Side-chain substitutions in a minibinder against desulfoferrodoxin

A lone tryptophan, beside a patch of leucines and a methionine, marked the site studied on Clostridium desulfoferrodoxin. All structures and outcomes described here were computed predictions, untested by experiment.

Target sequence: MNNDLSIYVSKNSGTAVLLLQGNGTDLTCGSEPMAKIVANTTDAAQEKHVPHITKNGNNIDVSVGSVEHPMTPEHFIEWIILVSGDRLEMAKLTPDMKPRAQFHNVTSGTVYAYCNLHSLWKADI

Starting binder: NDIAVVYFEIRDDGRPYRFVLIFRTEPRRWTYVRFRVPVDGRSRYLVVRWRFNPGGRVEAYAYLRDDDDDDDDDDD

Co-folded model of the target and the binder:
């Protein structure tokens, strides 16, 4: 069974909810309805947004993407998240960083990357 | 500029809801997210409330309530 993560965002507050388990609907943040976003659905360069994952021993090295994404104040990868079973790890990024992360002791799961202009992207490990 | 990440797990009659909340650390006021959850042919709400305090601490709690149980206000 494909266990896709449901992700909801509030543009006004910058709040996001990643629903890992459960069947909640009609999410709101305060009085604002939250928009459900679906990874890999934005019409933008896939080679710059889909996480590129390289296995390195017991670790993974993640680059966003196979062609390096811009990292400017106006256009950058805000974070990279690993989800593996119950495990969640976040690499918070700023425009003066490279769009990369390393996660330790992981063999399976999904990596998500969020672009402030082109939304959510994912790749399986 | 700064964001916080909090993991929640809540159980309702043996049904788990597991989710991650990502939010901005400013402004420092109570905020909430509300989920509509169907239970026994009617809607209940899972409510998650939080704020970011000085010193980098998150105060957060979550609860379930029915549609007709709207007088229970425990913020402030």
């Amino acid at each position: 069974m494909n266990n896709d993560l449901s992700i909801y965002v509030s543009k006004n507050s910058g709040t996001a909810v990643l629903l890992l388990q459960g069947n909640g609907t009609d999410l709101t943040c305060g009085s604002e309805p939250m928009a459900k976003i679906v990874a890999n659905t934005t019409d933008a360069a896939q080679e710059k947004h889909v996480p590129h994952i390289t296995k390195n021993g017991n670790n993974i090295d993640v680059s966003v993407g196979s062609v390096e994404h811009p990292m400017t104040p106006e256009h950058f990868i805000e974070w990279i998240i690993l989800v593996s079973g119950d495990r969640l790890e976040m690499a918070k990024l700023t425009p003066d960083m490279k769009p990369r992360a390393q996660f330790h002791n992981v063999t399976s799961g999904t990596v998500y990357a969020y672009c402030n202009l082109h939304s959510l992207w994912k790749a399986d490990i | 500029n700064d964001i916080a990440v909090v993991y929640f797990e809540i159980r309702d009659d043996g049904r788990p809801y597991r989710f991650v909340l990502i939010f901005r650390t400013e402004p420092r006021r109570w905020t909430y997210v509300r989920f509509r959850v169907p239970v026994d042919g009617r809607s209940r709400y899972l409510v998650v409330r939080w704020r970011f305090n000085p010193g980098g601490r998150v105060e957060a709690y979550a609860y379930l309530r029915d549609d007709d149980d709207d007088d229970d206000d425990d913020d402030d």

The 76-residue binder made backbone hydrogen bonds from its second strand to target Ala16, Leu18, Leu20 and Gln21, and from its third to a target loop at Thr25, Thr28 and Gly30. Each mutant was built from, and compared with, the best design so far, called the reference. Residues are the binder's unless assigned to the target.

(1) My read on Arg24→Leu with Pro38→Asn was a large loss in predicted affinity. Arg24, on the second strand, had formed a salt bridge with target Glu78, whereas Pro38 had only grazed target Asn23. Leucine cannot pair with a carboxylate, a plausible cause, although the mutant could not be placed reliably on the target. Neither substitution was kept.

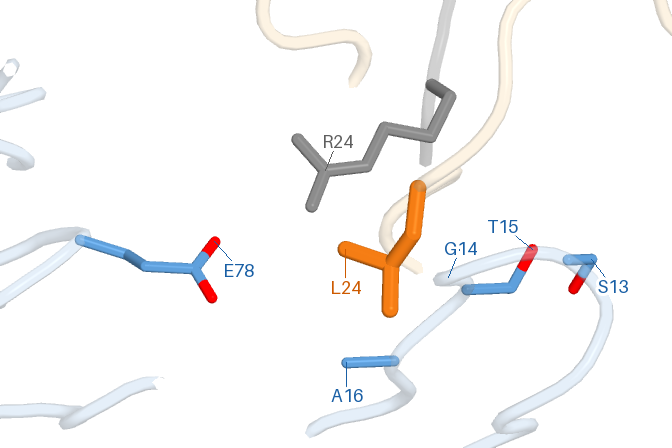
Arg24→Leu overlaid on the earlier pose near target Glu78, with the old side chain gray, the new one orange and target residues blue. Throughout, dashed lines are the polar contacts of just the one model drawn; some don't hold up in repeat predictions, and the text doesn't count them.

(2) Relative to the reference, Phe19→Leu, Ile22→Ala and Val33→Ile were predicted to bind far worse. Phe19 had rested on target Val17 and Leu19, Ile22 on target Leu18 and Trp79, and Val33 on target Cys29. No dependable pose emerged, perhaps because shrinking two second-strand side chains left hydrophobic surface uncovered. The reference stood.

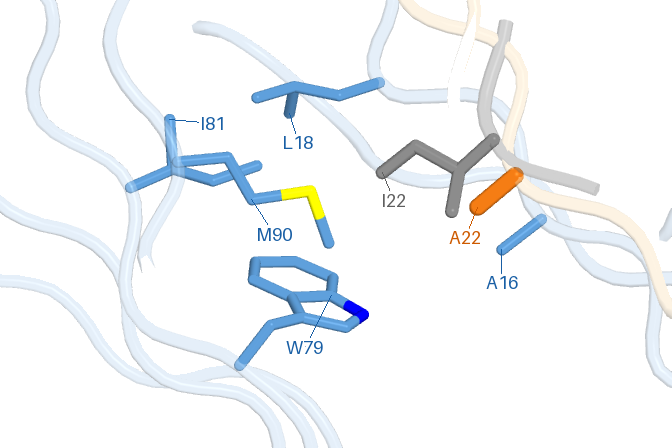
Ile22→Ala beside target Leu18, Trp79 and Met90.

(3) With Tyr17→Phe, Arg24→Leu and Phe35→Tyr, affinity was expected to fall sharply. The mutant lacked the hydroxyl that had bonded to target Asn23 and the charge that had paired with target Glu78, and added a hydroxyl to the ring against target Val17 and Leu27. Any of these could have contributed. Its pose was uncertain, and it was discarded.

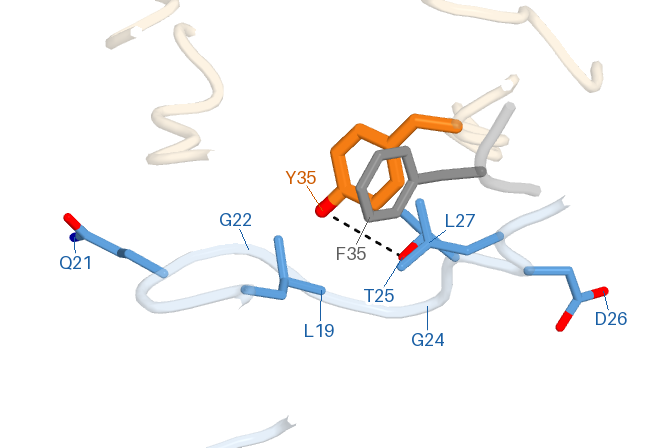
Phe35→Tyr near target Leu19, Gly24 and Leu27.

(4) Carrying Asp2→Phe and Tyr32→Arg, the modelled complex appeared less stable than the reference. Asp2, in a loop, had scarcely reached target Lys92, while third-strand Tyr32 had lain against target Gly30. A flat ring may cover glycine better than a flexible, charged chain does, but no trustworthy pose was available to check this. Both substitutions were dropped.

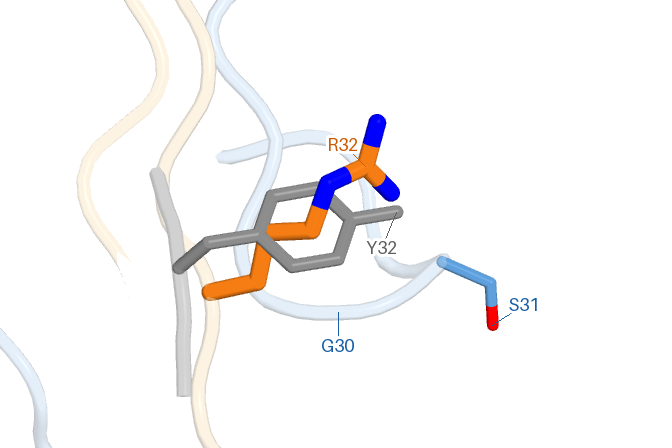
Tyr32→Arg beside target Gly30 and Ser31.

(5) I read Asn1→Asp, Arg18→Ala and Arg36→Lys as a loss in predicted affinity. Asn1 had been marginal, but Arg18 and Arg36 had formed salt bridges with target Asp86 and Asp26, respectively. Lysine retained a charge, whereas alanine offered neither charge nor reach toward target Gln21, making it the likelier cause. The new contacts were unresolved, and the reference stayed.

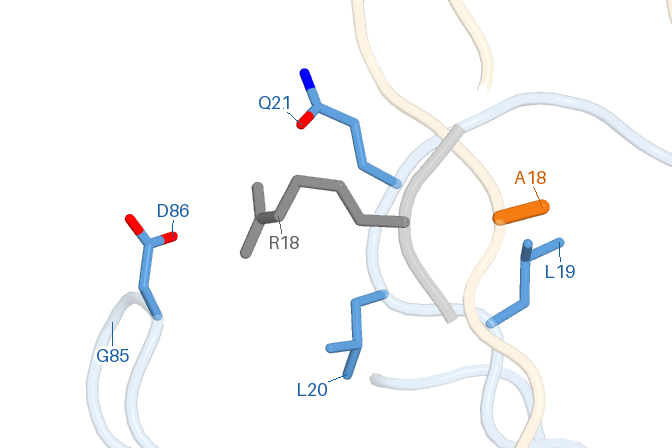
Arg18→Ala overlaid on the earlier pose near target Gln21 and Asp86.

(6) Compared with the reference, Arg18→Ala, Val33→Ile and Trp50→Phe gave far weaker predicted binding. The partner for target Asp86 was again missing, while the side chain against target Cys29 grew and the ring against target Thr15 shrank. These effects could not be separated, and the mutant, lacking a reliable pose, was set aside.

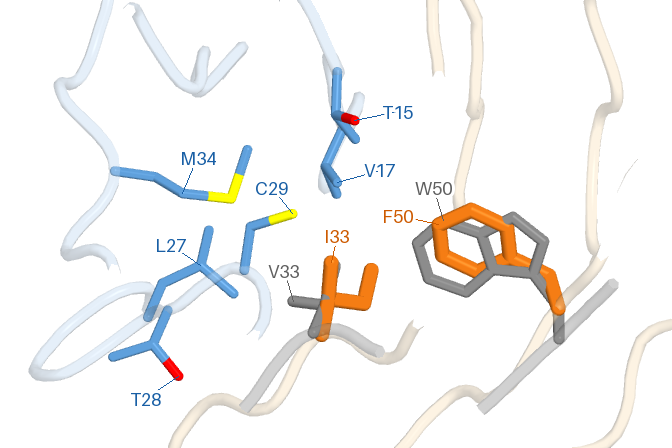
Val33→Ile and Trp50→Phe with target Thr15, Cys29 and Met34.

(7) With Val5→Ser, Val20→Ile and Phe35→Met, affinity was predicted to increase. Ile20 preserved the backbone bond to target Leu18 and, one carbon larger, reached target Leu20 and Leu88. First-strand Ser5 traded contact with target Met90 for a hydrogen bond to target Lys92. Met35 stayed against target Leu27 and exchanged target Val17 for Gly24. Fuller coverage of the leucines may have helped, though no substitution was isolated. This mutant became the reference.

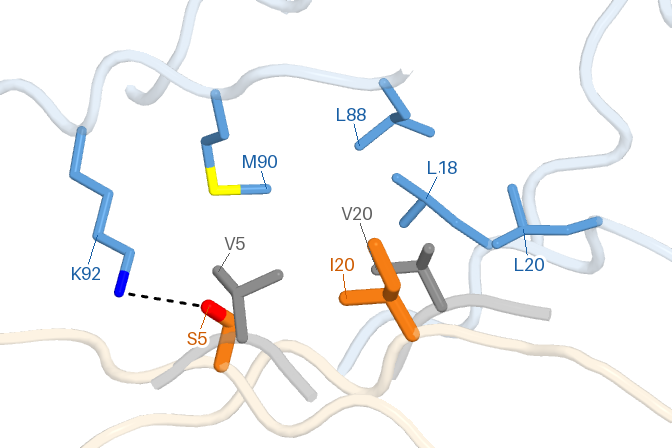
Val20→Ile and Val5→Ser with target Leu20, Leu88, Met90 and Lys92.

(8) Bearing Tyr17→Phe and Phe23→His, the computed complex looked less stable than the reference. Phe17 still covered target Gly22 and Asn23, and His23 turned a glancing contact with target Thr15 into a hydrogen bond. However, Pro16 lost its contact with target Gln21, as did Met35 with target Gly24. The new bond apparently did not compensate, and neither substitution was retained.

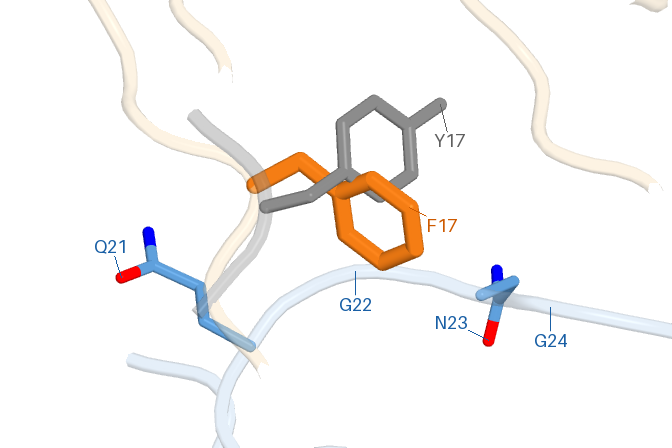
Tyr17→Phe near target Gly22 and Asn23, with the old binder overlaid on the new pose.

(9) My reading of Ser5→Val, Pro16→Glu and Phe23→Tyr was a steep drop in predicted affinity. Valine could not hydrogen-bond to target Lys92, glutamate replaced a rigid ring against target Gln21, and tyrosine altered a marginal contact with target Thr15. No convincing pose was found. Since the starting design had accommodated Val5, the other two seemed more suspect. The reference was unchanged.

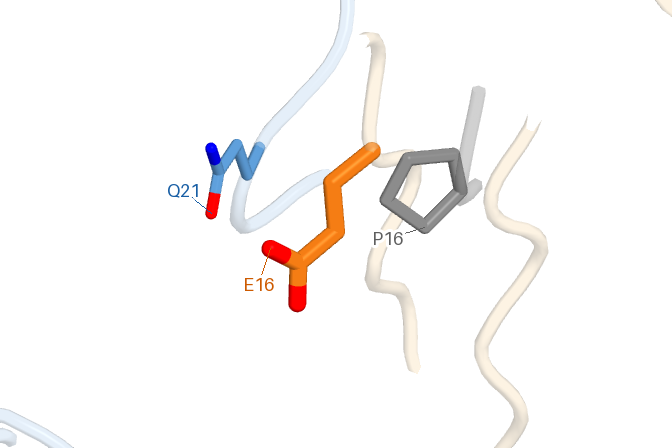
Pro16→Glu beside target Gln21.

(10) Relative to the reference, Ile10→Gln with Tyr32→Ser was predicted to bind worse. Position 10 made no steady target contact in either form. Ser32 kept the backbone bond to target Gly30 but lost the packing there, suggesting that the ring mattered. Elsewhere, Tyr7 left target Leu20, Ile3 moved from target Lys92 to Met90, and Asp2 gained a salt bridge with that lysine. The mutant was dropped.

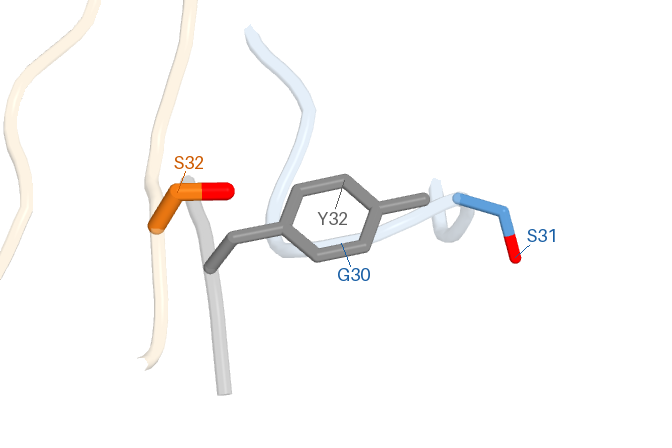
Tyr32→Ser beside target Gly30 and Ser31.

(11) Given Pro16→Glu and Leu21→Glu, affinity was expected to decrease greatly. Pro16 had leaned on target Gln21, and Leu21 had brushed target Thr15, Ala16 and Val17. Two new negative charges may have disturbed the second strand or been costly to shield from water, but the pose was too uncertain to tell. Neither was kept.

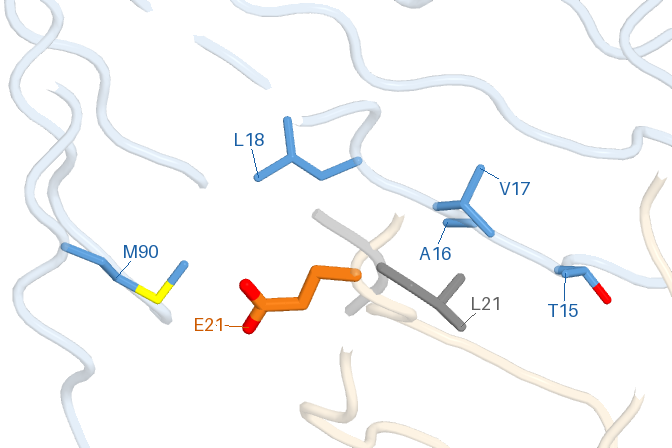
Leu21→Glu near target Thr15, Ala16 and Val17.

(12) Carrying Ile20→Lys and Tyr32→Leu, the modelled complex appeared far less stable than the reference. Lysine put a charge where isoleucine had met target Leu20 and Leu88, presumably a poor match for that nonpolar patch. The aromatic ring over target Gly30 was also gone. No reliable arrangement emerged, and the reference stood.

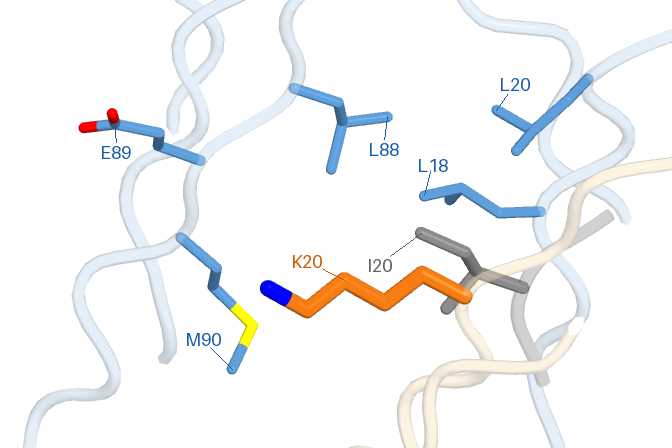
Ile20→Lys among target Leu18, Leu20, Leu88 and Met90.

(13) My read on Asp12→Glu with Leu21→Val was a gain in predicted affinity. The contacts did not explain it: position 12 still had no steady target partner, and Val21 skimmed target Thr15, Ala16 and Val17 as leucine had. Valine's preference for strands may have contributed. Both substitutions entered the reference.

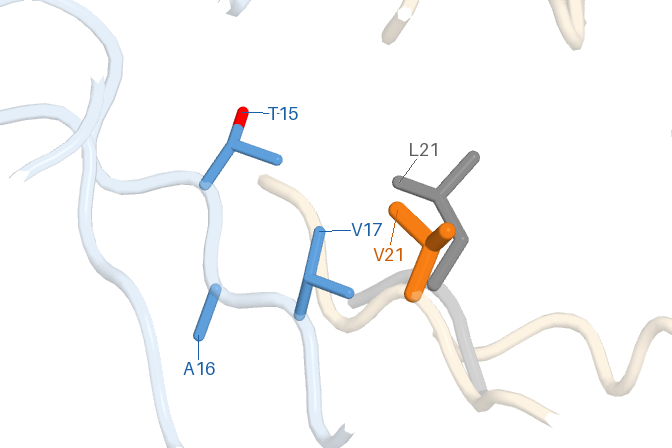
Leu21→Val near target Thr15, Ala16 and Val17.

(14) Against the reference, Arg24→Met with Arg36→Ile was predicted to bind far worse. The arginines had paired with target Glu78 and Asp26, respectively, which neither nonpolar replacement could do. Lost charge pairing was a reasonable inference, although the new pose remained undetermined. Both arginines stayed.

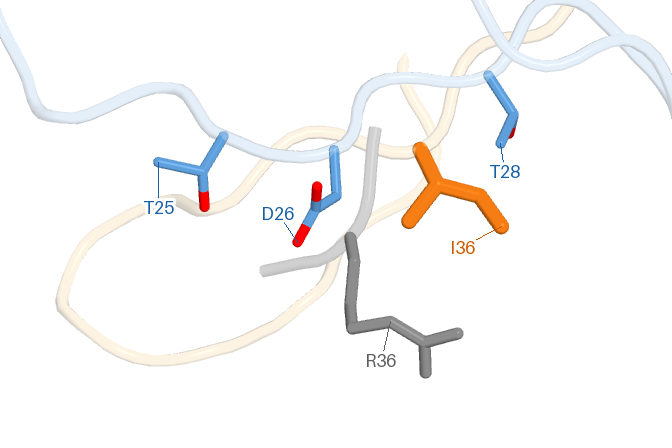
Arg36→Ile beside target Thr25, Asp26 and Thr28.

(15) With Trp50→Phe and Leu64→Ala, affinity was expected to rise. The smaller fourth-strand ring only grazed target Thr15, where tryptophan had packed, and position 64 had no steady target contact before or after. The hydrogen bond from Ser5 to target Lys92 reappeared, perhaps through a small adjustment of the fold. Phe50 was thus tolerated here, suggesting that mutant 6 had suffered from its other substitutions. Both changes were carried forward.

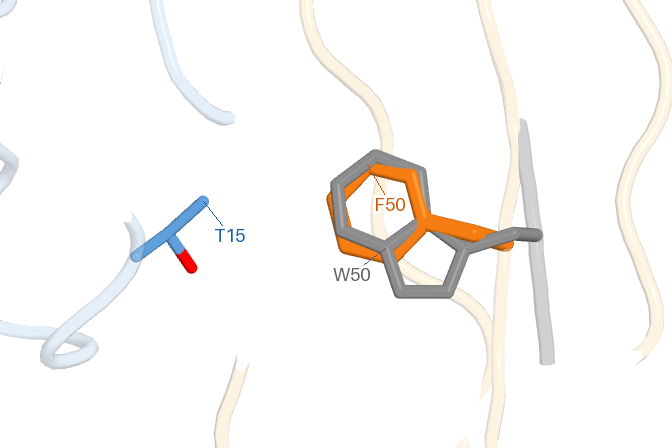
Trp50→Phe beside target Thr15.

(16) Bearing Ile10→Gln and Val58→Pro, the computed complex appeared far less stable than the reference. Neither position steadily touched the target, yet the binder shifted, parting Ser5 from target Lys92 and Val33 from target Cys29 and Met34. Proline lacks the amide hydrogen used in sheet pairing and may have distorted the fifth strand, though Gln10 had also appeared in an earlier loss. The mutant was discarded.

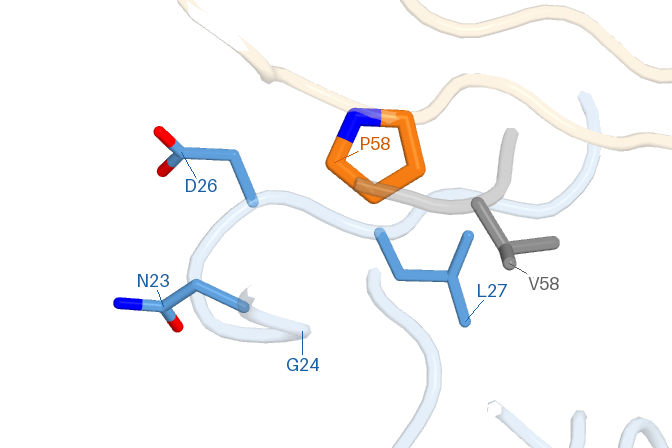
Val58→Pro with target Asn23, Gly24, Asp26 and Leu27, the old binder overlaid on the new pose.

The best design was mutant 15, predicted to bind far better than the start. It carried Val5→Ser, Asp12→Glu, Val20→Ile, Leu21→Val, Phe35→Met, Trp50→Phe and Leu64→Ala.

Final binder: NDIASVYFEIREDGRPYRFIVIFRTEPRRWTYVRMRVPVDGRSRYLVVRFRFNPGGRVEAYAYARDDDDDDDDDDD

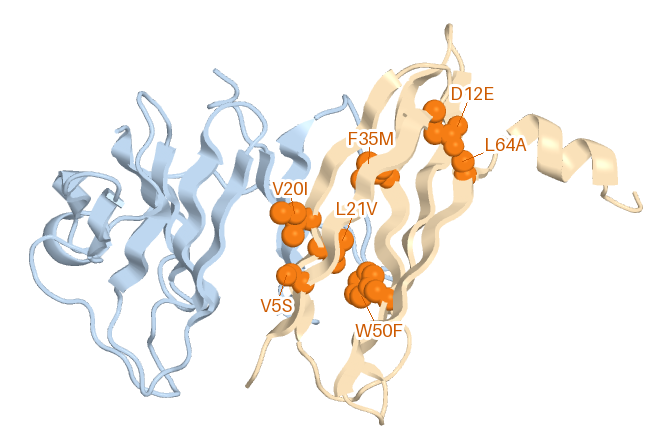
The final complex, with the target pale blue, the binder pale orange and side chains that differ from the start as orange spheres.

Because substitutions came in groups, individual preferences remained inferences. The predictions favored two strands bonded to the target backbone, through positions 18, 20 and 22 and positions 32, 34 and 36. They favored nonpolar side chains over the target's hydrophobic surface: Phe19 on target Val17 and Leu19, Ile20 on target Leu20, Leu88 and Met90, Ile22 on target Leu18 and Trp79, Val33 on target Cys29, and Met35 on target Leu27.

Around this core, they favored arginines at 18, 24 and 36 opposite target Asp86, Glu78 and Asp26, an aromatic ring at 32 over target Gly30, and Pro16 against target Gln21, with hydroxyls at 5 and 17 for target Lys92 and Asn23. They disfavored designs that neutralized those arginines, shrank positions 19 and 22, put charges at 16, 20 or 21, or introduced proline into the supporting fifth strand.